User: The site I am looking at surrounds the catalytic aspartate of a bacterial TIGR02281 family clan AA aspartic protease.

The target sequence, possibly one domain of the protein, is: MPLDGTGGAWRVRATLDGSMTGLFLVDTGASLCVLSPAVARRLSLAPGGKAQLQTANGIVTAPLVRLRTVDVGGNRARDVLAVVHAAVPPPLDGIIGLSFLDNFTYSVDPRRHTLRLR

The starting 67-residue minibinder is: RRIVSYAIAFRGRRGGEEPFPVTVLLFFSDRLLSREELERIIERWRRRLRRRYPDVELEAEVFYGVQ

Backbone model:
Amino acid sequence: MPLDGTGGAWRVRATLDGSMTGLFLVDTGASLCVLSPAVARRLSLAPGGKAQLQTANGIVTAPLVRLRTVDVGGNRARDVLAVVHAAVPPPLDGIIGLSFLDNFTYSVDPRRHTLRLR
Amino acid sequence: RRIVSYAIAFRGRRGGEEPFPVTVLLFFSDRLLSREELERIIERWRRRLRRRYPDVELEAEVFYGVQ
């Protein structure tokens, strides 16, 4: 799947809960996925607690939600944890982190400019 | 009062290879940051990341929105 951005593999389309497809950045250093508040409202996600999110301005406590599924390029993971954070700016819907990526063996395909998930 | 959300996405490249994702910074600002201010933030983080990724060229892309 082609990635947005020249020569990079950091932007992906992801389908959440089988119902919403959005634009996400990939962050292999993030333990959890991150969603904008608008995405959480659209999916009617109820927080199940809170988690700490490291930001450039320090640590922020943010609502923890669970996505039933996340699909990136036909690779689906179940029960994916995410935090809801207002700092996610447009046009982004969120960040894909290790709560999704750790379900797969992943690499960047240098010849196709694509993120590979196995 | 203005609140601006920022995402700064860093990607890395090792000589001749295709770029890979490294990290994304998410933060608020109480104002729209100038190009010079953003470059200072980017350079500070590039130096920190270079300690962990010493043989990697680091590129940054900025996303933002006024709330």

How do they meet?

Model: Structures and binding outcomes here all come from computation, not measurement. The binder's second strand runs past that aspartate, target D27, with binder V24 hydrogen-bonding to it. The first and third strands add contacts around target W10, L25 and P89.

User: What does V22A/T23S/Q67N do to the binder?

Model: Predicted affinity falls sharply, and no reliable pose emerges. Binder V22 and T23 only graze target D27 in the parent sequence, while Q67 hydrogen-bonds to the target A86 backbone. These contacts do not explain so large a drop.

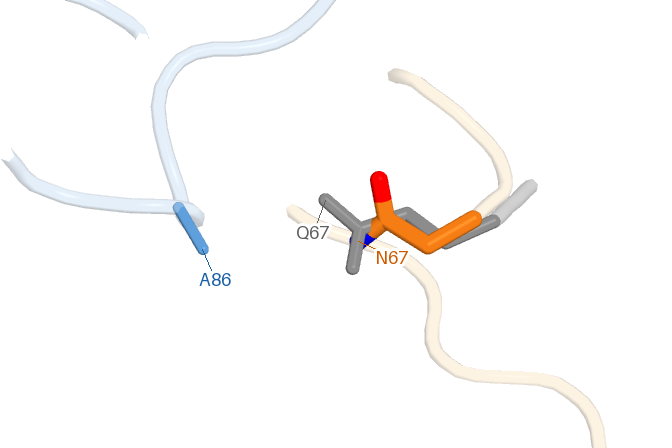
Q67N overlaid on the parent pose near target A86, with the old side chain gray, the new one orange and target residues blue. Only one of the repeated predictions is pictured each time, with dashes for its possible hydrogen bonds; the text goes by what most predictions agree on, which may be fewer bonds.

User: And E18M/F28Y/F63Y?

Model: It is predicted to be tolerated, with about no change, so the parent sequence stays. Binder M18 loses the hydrogen bond to target H113, while Y63 keeps its packing and gains one to target R11. Binder Y28 still bonds through its backbone to target N57. Gains and losses may cancel.

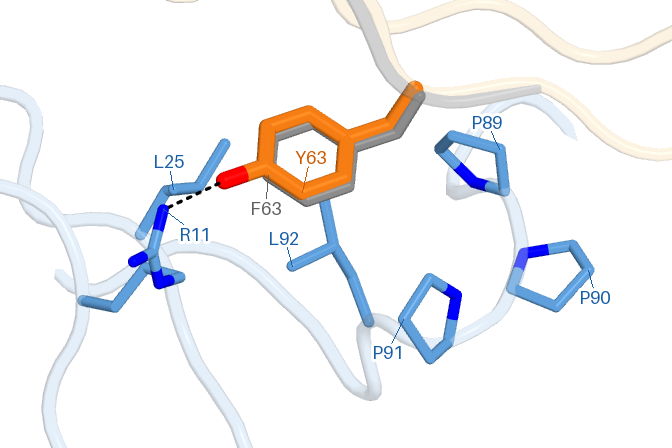
F63Y beside target R11, L25 and L92.

User: What about Y6D/P19N/E61R?

Model: It comes out far behind in the prediction, with no dependable placement. Binder E61 forms a salt bridge with target R11, so reversing its charge could cause repulsion. The other two positions make little contact but may matter for folding.

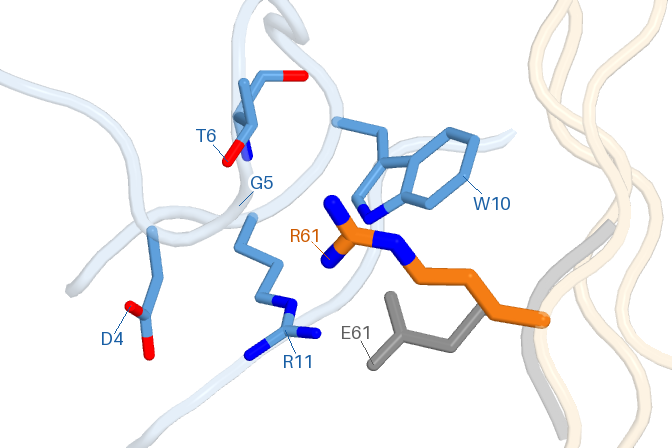
E61R overlaid on the parent pose near target D4, W10 and R11.

User: How does R11P/F28L/V56A fare?

Model: It is predicted to be very damaging, and its pose is uncertain. In the parent sequence, binder R11 rests on target W10, and F28 on target A86 and A87. Proline removes a backbone hydrogen-bond donor and may disturb the first strand.

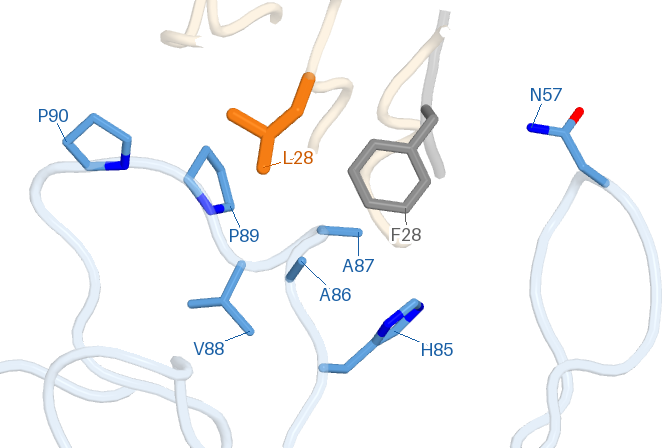
F28L overlaid on the parent pose near target N57, A86 and A87.

User: And A9P/P21L/T23S?

Model: This variant scores far below the parent sequence and finds no convincing pose. It puts proline in a strand where binder A9 touches target L25, and removes the proline nestled against target W10, V26 and V108. Either could upset the backbone.

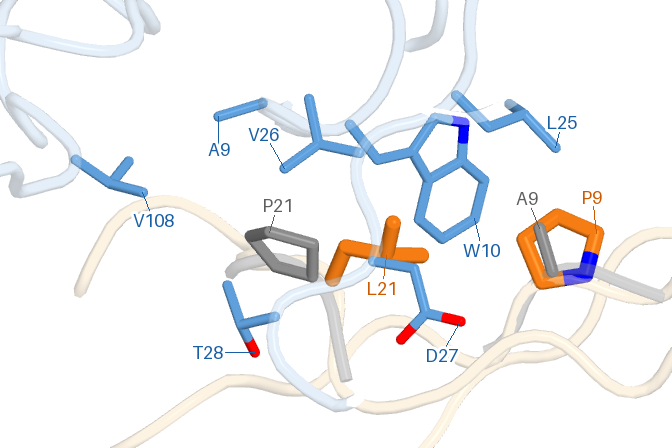
P21L and A9P overlaid on the parent pose near target W10, L25 and V26.

User: What happens with R11T/E18D/V22A?

Model: Predicted affinity falls steeply, leaving the pose unresolved. All three side chains shorten, which might cost binder position 11 its reach to target W10, and position 18 its reach to target H113.

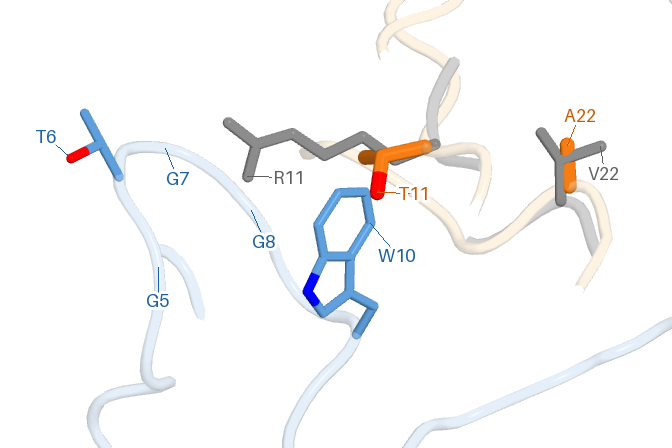
R11T and V22A overlaid on the parent pose near target G7, G8 and W10.

User: How about E18M/E61S/F63L?

Model: It comes out behind in the prediction, without a trustworthy pose. E18M was tolerated in other company, so suspicion falls on the other two. Serine cannot form the salt bridge to target R11, and leucine offers less surface to target L25 and L92.

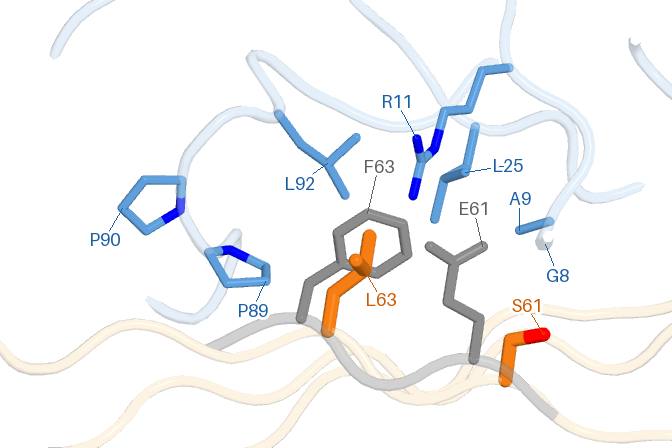
F63L and E61S near target R11, L25 and L92.

User: And R11V/E18Q/F20T?

Model: The prediction puts it far behind, with no settled pose. Binder R11, E18 and F20 lie against target W10, P110 and V108 respectively, so this whole edge of the interface may loosen.

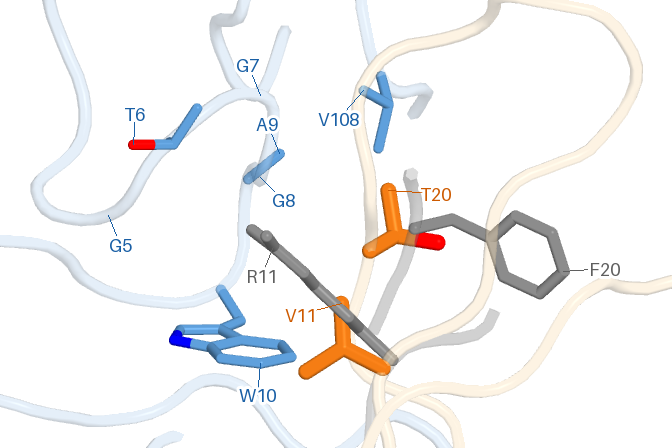
R11V and F20T overlaid on the parent pose near target W10 and V108.

User: What does P21L/L26M/E61Y do?

Model: Predicted affinity drops heavily, and the placement is unreliable. Three contacts are at stake together: binder P21 on target W10, binder L26 against target V88 and I95, and the salt bridge to target R11.

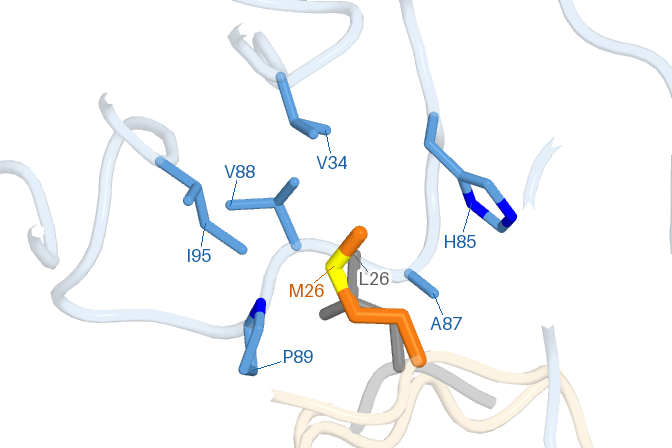
L26M among target A87, V88 and I95.

User: And T23S/L25V/F28Q?

Model: Predicted affinity rises, and this becomes the parent sequence. Binder V25 meets target A56, where leucine had no steady contact, and valine generally suits strands. Binder Q28 preserves the phenylalanine's contacts, S23 still grazes target D27, and binder S5 gains a bond to the target A86 backbone. No single substitution can be credited.

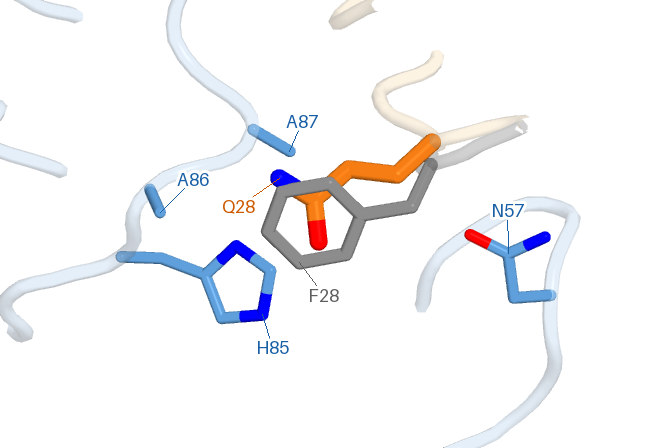
F28Q beside target N57, A86 and A87.

User: What about R11T/Y53H/Q67N?

Model: It comes out ahead in the prediction and is carried forward. Binder N67 bonds to the backbone of target V88 as well as A86. Binder T11 keeps the bond to target G8 but not G7, and H53 makes no steady contact. Binder V22 gains a backbone bond with target G29. The added backbone bonding may explain the gain.

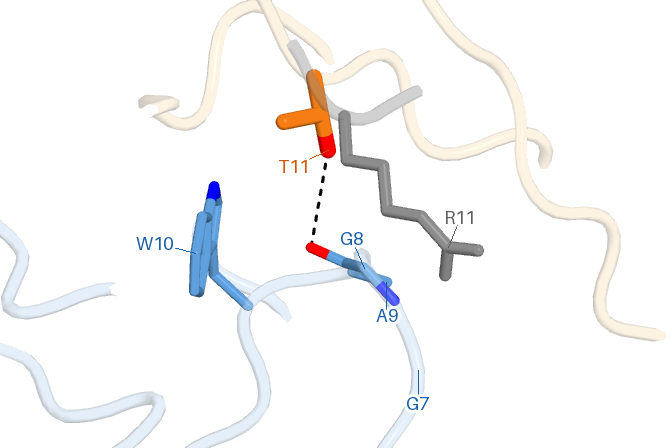
R11T beside target G7, G8 and W10.

User: How does L26M/R48V/G65L fare?

Model: It scores far below the parent sequence, with no credible pose. Binder L26 pairs its backbone with target A56 and leans on target V88 and I95, where flexible methionine may fit less well. Binder R48 hardly reaches the target, but replacing G65 could crowd target P89 and P90.

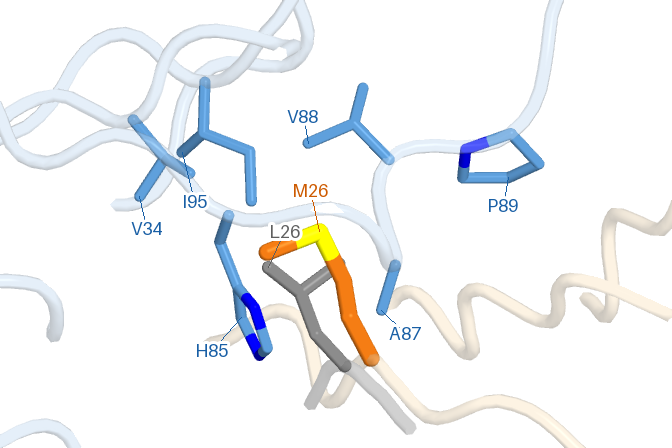
L26M near target V34, V88 and I95.

User: And A7M/Q28L/N67I?

Model: This is predicted to be severely damaging, and the pose is undetermined. Binder Q28 and N67 both hydrogen-bond to the target A86 backbone, which leucine and isoleucine side chains cannot do. Methionine may also be too bulky where binder A7 meets target P89.

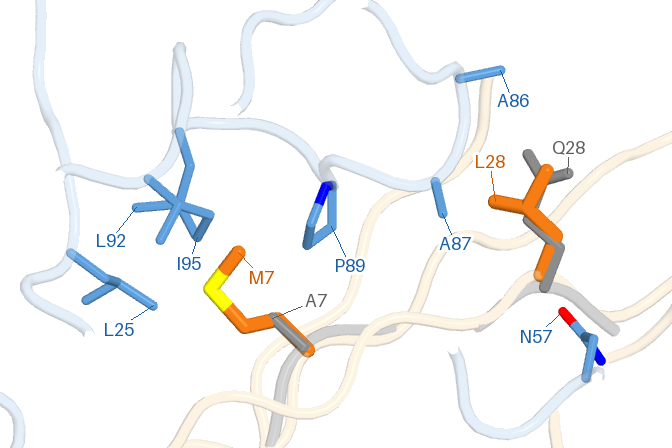
Q28L and A7M overlaid on the parent pose near target A86, A87 and P89.

User: What of F20M/V25G/E61Q?

Model: Predicted affinity falls a long way. Binder M20 gains contact with target V108, but G25 nearly loses target A56 and Q61 gives up the salt bridge to target R11. Bonds from binder Q28 to target N57 and from binder N67 to target A86 also vanish, suggesting wider loosening.

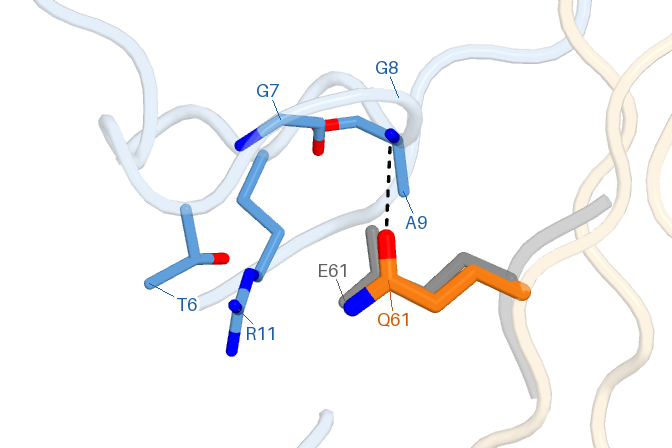
E61Q beside target G8, A9 and R11.

User: And E18D/V22A?

Model: The pair is predicted to be advantageous and is kept. Binder D18 eases away from target P110, A22 retains backbone pairing with target G29, and binder P21 gains pairing with target T28. Binder W45 gains contact with target T55, though N67 loses its bond to target A86. Smaller alanine may let the strand settle closer. Both substitutions fared badly alongside R11T on the starting design, so context evidently matters.

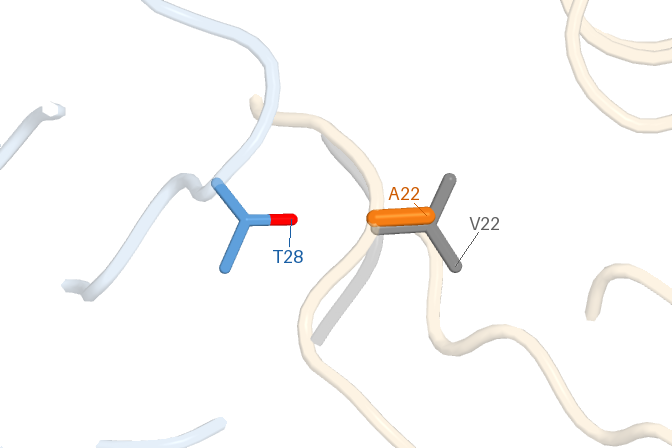
V22A beside target T28.

User: What does V24A/W45A/N67Q do?

Model: It scores below the parent sequence and adopts a different pose. Binder A24 leaves target L25, D27 and I95 to pair with target K50 and Q52. Binder A45 loses the tryptophan's contact with target Q54 through A56, and Q67 moves to target G29. Removing two hydrophobic anchors plausibly permits the shift.

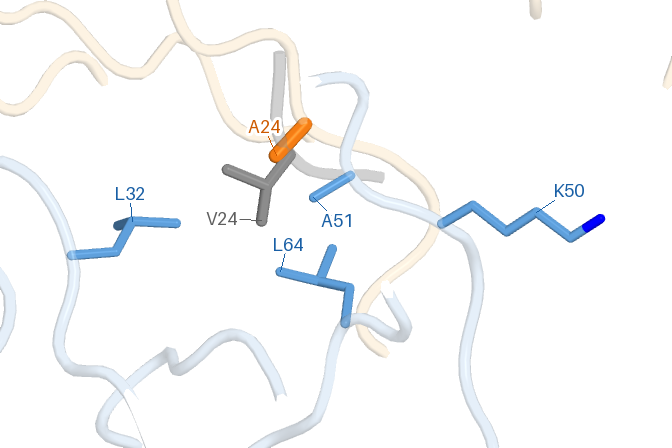
V24A, with the old binder overlaid on the new pose, near target K50, A51 and L64.

User: Which design is best overall?

Model: The one carrying R11T/E18D/V22A/T23S/L25V/Q28/Y53H/Q67N, with Q28 replacing the original phenylalanine. It comes out far ahead of the start in the prediction, with a confidently modelled interface.

Its sequence is: RRIVSYAIAFTGRRGGEDPFPASVVLFQSDRLLSREELERIIERWRRRLRRRHPDVELEAEVFYGVN

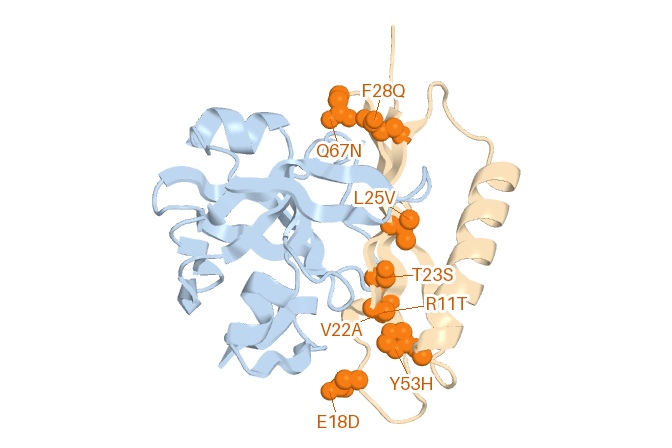
The whole final complex, with the target pale blue, the binder pale orange and side chains that differ from the start as orange spheres.

User: What does this target want from a binder?

Model: The predictions favor a strand, binder positions 21 to 28, whose backbone hydrogen-bonds to target D27, T28, G29, A56 and N57. Along it, they favor proline at 21 against target W10, a small residue at 22, and aliphatic V24, V25 and L26 against target L25, A56, V88 and I95.

Around that strand, binder W45 covers target Q54 through A56, an aromatic ring at binder 63 covers target L25 and L92, and acidic binder E61 pairs with target R11. Small binder S5 and A7 sit against target P89, while polar T11, Q28 and N67 bond to the target backbone at G8, A86 and V88.

The predictions disfavor new prolines in the first strand, losing the charge at 61, shrinking the hydrophobic anchors, leucine at 21 or 28, and methionine at 26. Every variant combines substitutions, so these single-position preferences remain inferences.